Variants of a minibinder against a Chloroflexota protein

The target was the RNA 2-O ribose methyltransferase substrate binding domain-containing protein from Chloroflexota.

Target sequence, possibly a single domain: MVMITSTSNRRVKWVRALQAHRRDRWKERCYLLEGSRLALEVIHAGIPVELVFHTERFKAKEAGLVNGLARLGGEIQTVSELVMAACSNTESPSGIMVVVPFPELEIPEKLTLSLVVDGMADPGNLGTLLRTAWAVGVEAVFLTEGCVDPFNPKVVRAASGAHFYLPLLPIDYYEIEERLRGLELWLAESRAGIAYNEVDWLRPSALIIGSEVHGVRDELGSLVQRRVHIPMKDGVESLNAAIAASVILFEIVRQREAK

Starting binder sequence: MLLERKAFRKMKEEFKELVDENAPEVKEKLEELKKSGSSEPSLNVTRKVTVTVEGNEIEVEAEFEIRKDPEDGDDDFYIYMVKPKAEILSEN

Modelled complex:
């Protein structure tokens, strides 16, 4: 068994390309998972595996996890600590990286709850939002062009396994009316519209979340008449976008479970 | 309309390829705008092209807004298609 020790190795270059570039992830239709927690979820979900990089130190400690991934197919490669560090985007690399294909998830023919994310560029915010959307039972998330790639490794890490279960769909503005037909479109705003707890969320709905800096683009804003906000203490301008969405999504859950 | 949406998608894909082929020039222009004081520079291009979708000739016109993708280590661009319009020129 030959350990990969050079960052010039073809497989290392491939993993680094998936780490760094939206274009490469979408061309290969694969993305990168880092760490034992996500690797374990790959096993639990039965996700096919394309490639595993692990250090000798990681395998010595977690042989069961590595063997479990090997049963899902793909190529298992031992790499040096130097190579692992070159492929990781963290200061303390976990010692394992897994490449998996993009999920093929079914979407209900008629949606009852969906999320539209417009222009969210921060991977931590997007990942947190996706994790919440999964937890509350959002059936599909639609992402406009300006969003950070949902398969960016930082998004994947923050989403904590949501990618395995939550349909994520790119969408252009001219598609929104048809693709979300039957859903009441609600734009989250800082001050305008109806308080979030006064909306009738029992009706099929789509929640629209914009960029923290710019809100939603005019192309989307002109389509949406219904506005919703979270009442806040005087002097507070706005909440973090992922937090605001979470508050509203859990009110939706509260109403739907009380019925 | 379904044909209309397919034509928009095809036009956007073709424009993305053109932007990628000219990436150095696009990057240079965006950098010039940033140096001249724009905090979020963008390039706007109006295009009118004819695309073929399922045997139909469709004329599509749109404005594209090009911004740099902020993802580190990525030489990609965000491309927004603004208010596209389509006209079917011939049907087969």
């Amino acid at each position: 068994m030959v350990m990969i020790t050079s960052t010039s190795n073809r497989r290392v270059k491939w993993v680094r390309a998936l780490q760094a570039h939206r274009r490469d992830r979408w061309k290969e239709r694969c993305y990168l998972l880092e760490g034992s927690r996500l690797a374990l979820e790959v096993i639990h979900a039965g996700i096919p595996v394309e490639l595993v990089f692990h250090t000798e130190r990681f395998k010595a400690k977690e042989a069961g996890l590595v063997n479990g991934l090997a049963r899902l197919g793909g190529e298992i490669q031992t790499v040096s600590e130097l190579v692992m560090a070159a492929c990781s985007n963290t200061e303390s690399p976990s010692g394992i990286m897994v490449v998996v294909p993009f999920p093929e998830l079914e979407i209900p023919e008629k949606l009852t709850l969906s999320l539209v994310v417009d222009g969210m560029a921060d991977p931590g915010n997007l990942g947190t939002l996706l994790r919440t959307a999964w937890a509350v039972g959002v059936e599909a998330v639609f992402l406009t062009e300006g969003c950070v790639d949902p398969f960016n490794p930082k998004v994947v890490r923050a989403a904590s396994g949501a990618h395995f279960y939550l349909p994520l769909l790119p969408i252009d503005y001219y598609e929104i009316e048809e693709r979300l037909r039957g859903l009441e479109l609600w734009l989250a705003e800082s001050r305008a519209g109806i308080a979030y707890n006064e909306v009738d969320w029992l009706r099929p709905s789509a929640l629209i979340i914009g960029s923290e800096v710019h809100g939603v683009r005019d192309e989307l804003g002109s389509l949406v008449q219904r506005r919703v906000h979270i009442p806040m203490k005087d002097g507070v301008e706005s909440l973090n976008a992922a937090i605001a969405a979470s508050v509203i999504l859990f009110e939706i859950v509260r109403q739907r479970e009380a019925k | 309309m379904l044909l209309e949406r397919k034509a928009f998608r095809k036009m956007k894909e073709e424009f993305k390829e053109l932007v990628d082929e000219n990436a150095p020039e696009v990057k240079e222009k965006l950098e010039e705008l940033k140096k001249s004081g724009s905090s979020e520079p963008s390039l706007n291009v109006t295009r009118k092209v004819t695309v073929t979708v399922e045997g139909n000739e469709i004329e599509v016109e749109a404005e594209f807004e090009i911004r740099k993708d902020p993802e580190d280590g990525d030489d990609d661009f965000y491309i927004y298609m603004v208010k596209p319009k389509a006209e079917i020129l011939s049907e087969n």

Every structure and outcome here was computed rather than measured, so effects on binding are plausible estimates at best.

The first variant carried D74G, removing the side chain of Asp74, a binder loop residue that only grazed the target's His21. It scored below the starting binder, which remained the working design. The variant could not be placed reliably on the target. So faint a contact hardly explained the loss, though glycine may have made the loop too flexible.

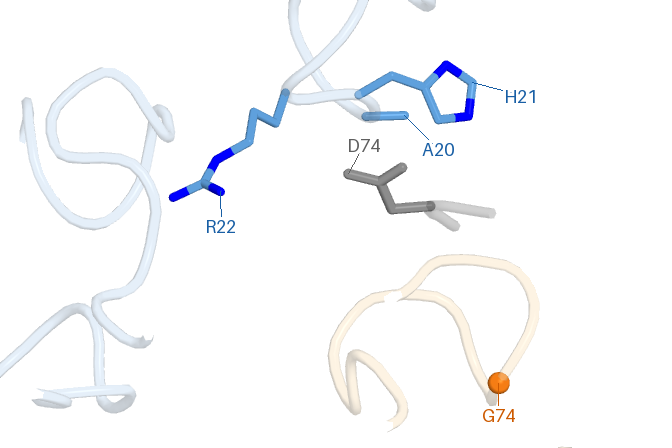
D74G overlaid on the earlier pose, with the old side chain in gray, the new residue in orange and the target's Ala20, His21 and Arg22 in blue. Only one of the repeated predictions is pictured each time, with dashes for its possible hydrogen bonds; the description keeps to bonds found in a majority of the models.

In the binder's first helix, F8E replaced Phe8, whose ring lay against the target's Tyr174. Predicted binding was greatly reduced, and no dependable bound arrangement emerged. A charged glutamate was probably a poor substitute for the broad, nonpolar surface that had met the tyrosine ring.

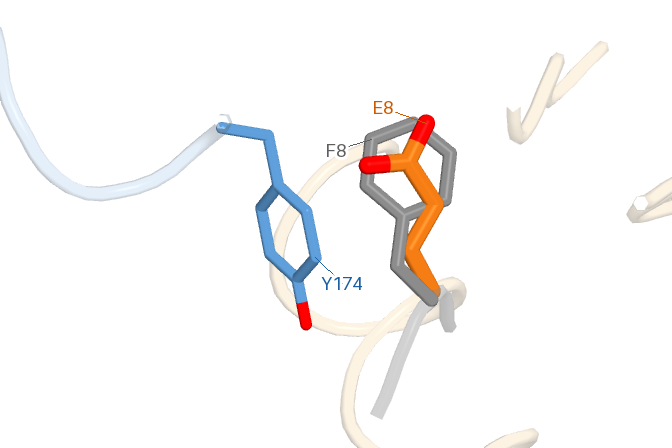
F8E overlaid on the earlier pose, beside the target's Tyr174.

I79Y changed Ile79, a residue of the binder's third strand that brushed the target's Glu145. The variant scored about level with the working design and was not kept. Tyr79 touched Glu145 just as lightly, suggesting that the larger side chain had little to reach. Nearby, binder Tyr80 gained contact with target Tyr173, while binder Tyr78 lost its hydrogen bond to the backbone of target Gly146.

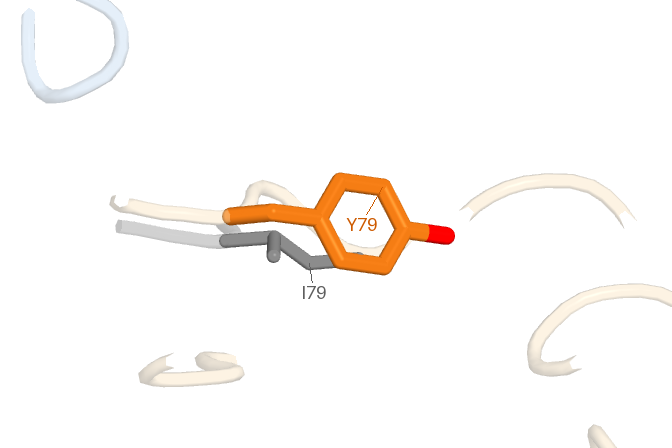
I79Y, with no target residue near enough to be drawn.

E40S and E71L were made together in the binder's loops. Glu40 had rested against the target's His214 and hydrogen-bonded to it, while Glu71 had hydrogen-bonded to the target's Asn152. Predicted binding was essentially unchanged, and neither edit was retained. Ser40 had no lasting contact, but Leu71 found nonpolar partners in target Pro123 and Val148. Binder Asp72 settled against target Arg22, close to the like-charged target Asp149. Gains may have offset losses, or both positions may have mattered little.

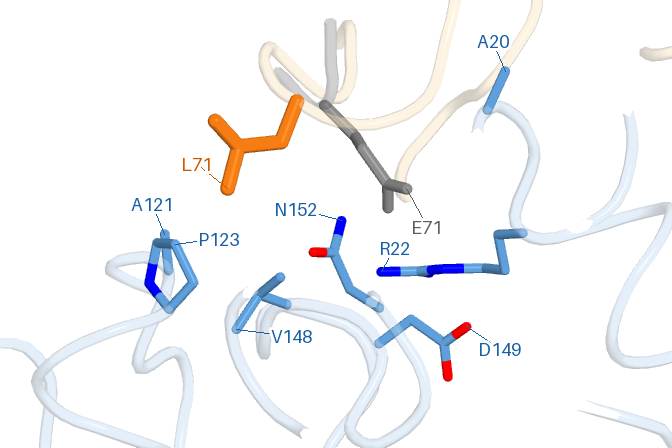
E71L near the target's Arg22, Pro123, Val148 and Asn152.

Y78F removed the hydroxyl from Tyr78 in the binder's third strand, where it had lain over the target's Glu145 and Gly146 and hydrogen-bonded to the Gly146 backbone. Predicted binding improved, and this variant became the working design. Phe78 kept both packing contacts and added target Cys147, while binder Asp72 met target Arg22. The ring seemed to be the useful part: a hydroxyl at an interface must give up water, and its hydrogen bond may not have repaid that cost.

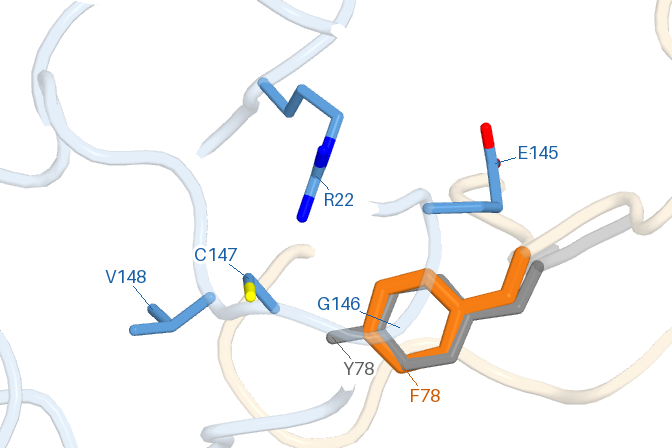
Y78F beside the target's Glu145, Gly146 and Cys147.

The next variant combined D75P and F77N. The binder's loop residue Asp75 had made a backbone hydrogen bond to target Arg23, and its third-strand Phe77 had only skimmed target Glu145. The pair scored far below the working design, leaving the binder's placement uncertain. Proline may have distorted the loop, or losing the phenylalanine may have unsettled the strand, but their effects could not be separated.

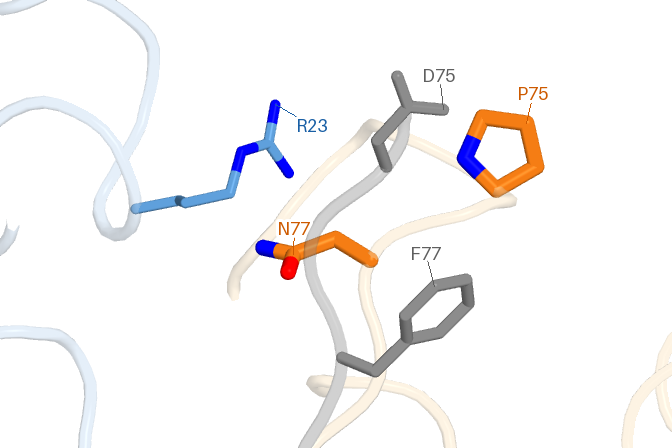
D75P and F77N overlaid on the earlier pose, near the target's Arg23.

Y80K put lysine in place of Tyr80, which reached from the binder's third strand to the target's Glu145, Gly146 and Arg217. A large reduction in predicted binding followed, and no convincing complex was modelled. Although lysine could in principle pair with Glu145, it lacked the flat ring and may have been repelled by Arg217.

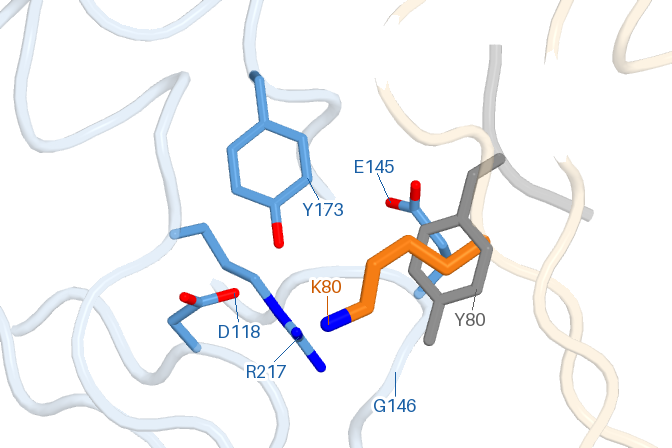
Y80K among the target's Glu145, Gly146, Tyr173 and Arg217.

Another variant paired L2S with Y80F. Leu2, in the binder's opening loop, had no persistent target contact, whereas Tyr80 sat against target Glu145, Gly146 and Arg217. This variant scored above the working design, and both edits were carried forward. Ser2 likewise had no steady partner, Phe80 preserved the tyrosine's contacts, and binder Glu71 gained a salt bridge to target Arg22 while nearing the negative charge of target Asp149. A ring without a hydroxyl may again have suited this surface, though neither edit was tested alone.

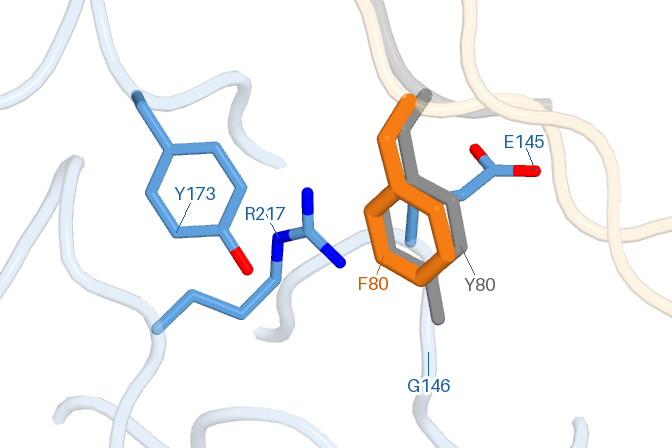
Y80F with the target's Glu145, Gly146, Tyr173 and Arg217.

D69W introduced tryptophan at the binder's loop residue Asp69, which had formed a salt bridge with target Arg22. It scored far below the working design. Trp69 lay against target Arg22 and Val148, and binder Asp76 gained contact with target Arg23. However, the original salt bridge vanished, as did those from binder Glu71 to target Arg22 and Arg25. Added bulk apparently could not replace charge pairing with this arginine-rich patch.

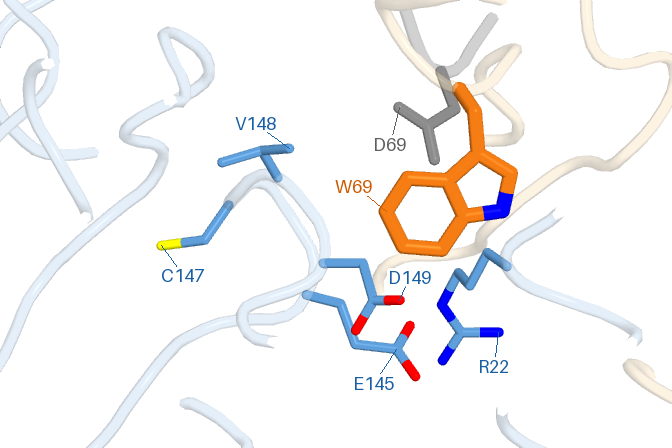
D69W near the target's Arg22, Val148 and Asp149.

R5T shortened Arg5 in the binder's first helix. The arginine had touched target Tyr174 and Glu178, hydrogen-bonding to the backbone of the former and forming a salt bridge with the latter. Predicted binding was improved, so the edit joined the working design. Thr5 still touched Tyr174 and now hydrogen-bonded to Glu178. The binder's Met1 and the backbone of its Ser2 also engaged Glu178, and its Arg9 reached Tyr174. The smaller side chain probably let this end of the binder sit closer, outweighing the lost salt bridge.

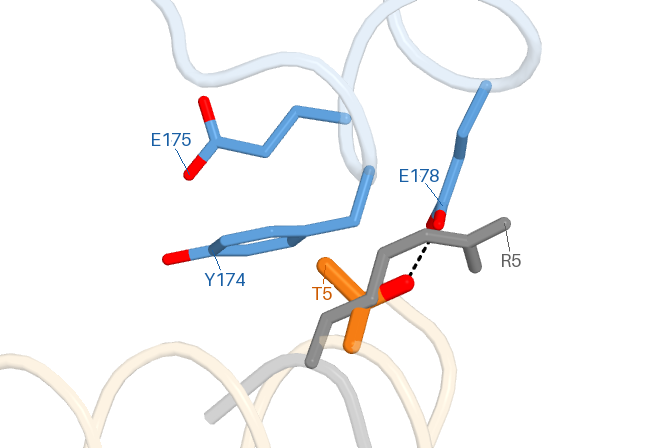
R5T beside the target's Tyr174, Glu175 and Glu178.

E71Y altered the binder's loop residue Glu71, which now formed a salt bridge with target Arg25, touched and hydrogen-bonded to target Asn152, and lay near the similarly charged target Asp149. Predicted binding stayed about the same, and the edit was set aside. Tyr71 spread over target Ala121, Asp122, Pro123 and Val148, with a backbone hydrogen bond to Asn152. Elsewhere, binder Asp20 gained a salt bridge to target Arg23, and binder Val82 lost contact with target Glu219. One set of interactions seemed to have been traded for another of similar worth.

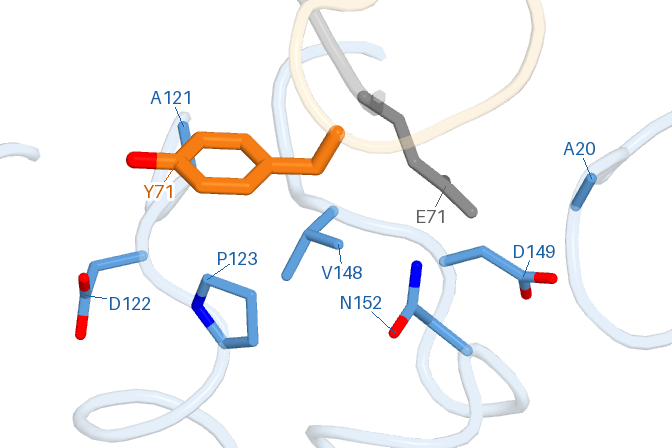
E71Y among the target's Ala121, Asp122, Pro123, Val148 and Asn152.

E40Q neutralized Glu40, the binder loop residue hydrogen-bonded to target His214. It scored roughly even with the working design, which stayed in place. Gln40 made the same bond, suggesting that a negative charge was unnecessary there.

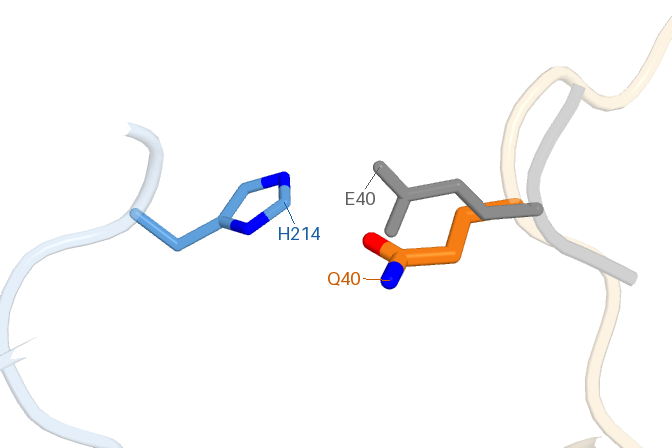
E40Q next to the target's His214.

E71L was then tried alone, replacing the binder glutamate that engaged target Arg25 and Asn152. There was no appreciable change in predicted binding, and Glu71 was kept. Leu71 again met target Pro123 and Val148, while binder Asp72 took over the salt bridge to Arg25 and binder Met1 lost contact with target Glu178. Such help from an acidic neighbor may have been part of why this loop position tolerated substitution.

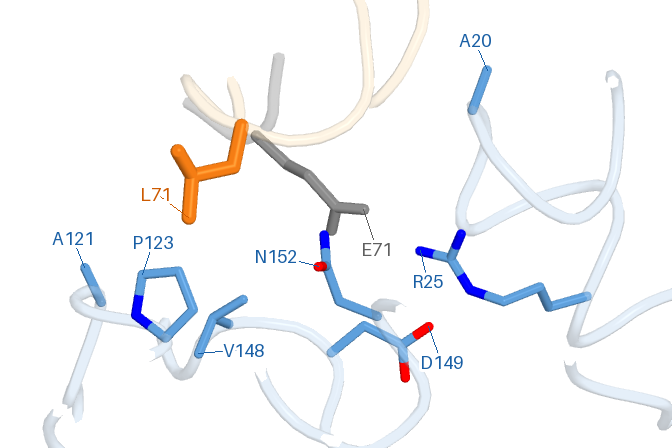
E71L near the target's Arg25, Pro123, Val148 and Asn152.

F78I and F80S together replaced the binder's third-strand rings, which both covered target Glu145 and Gly146, with Phe80 also reaching target Arg217. Predicted binding was sharply reduced. Ile78 retained only Glu145, Ser80 scarcely reached it, and binder Ile79 lost its backbone hydrogen bond to that residue. Flat rings probably fitted the exposed backbone around the glycine better than smaller side chains, although each edit's share of the loss was unknown.

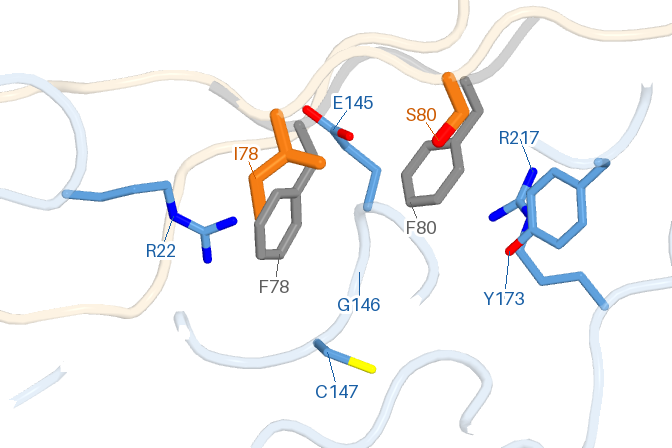
F78I and F80S with the target's Glu145, Gly146, Cys147 and Arg217.

The best design overall carried L2S, R5T, Y78F and Y80F. It scored far above the starting binder, and its interface was predicted with confidence.

Final binder sequence: MSLETKAFRKMKEEFKELVDENAPEVKEKLEELKKSGSSEPSLNVTRKVTVTVEGNEIEVEAEFEIRKDPEDGDDDFFIFMVKPKAEILSEN

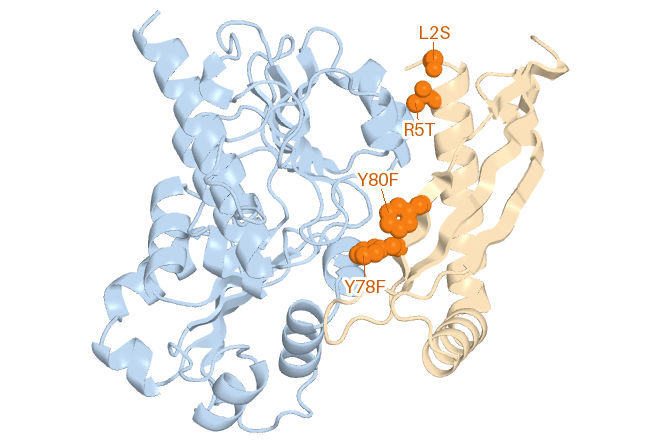
The whole final complex, with the target in pale blue, the binder in pale orange and side chains that differ from the start as orange spheres.

Against this target, the predictions favored aromatic rings at binder position 8, facing target Tyr174, and at positions 78 and 80, covering target Glu145 and Gly146. Phenylalanine was preferred to tyrosine at 78, and possibly at 80. They also favored a compact threonine at binder position 5, near target Glu178, and an aspartate at 69, paired with target Arg22. Binder positions 40, 71 and 79 accepted the substitutions tried without benefit. The changes to avoid, by these predictions, were charged residues in place of the rings at 8 or 80, shrinking 78 and 80 together, tryptophan at 69, glycine at 74, and proline at 75 combined with asparagine at 77.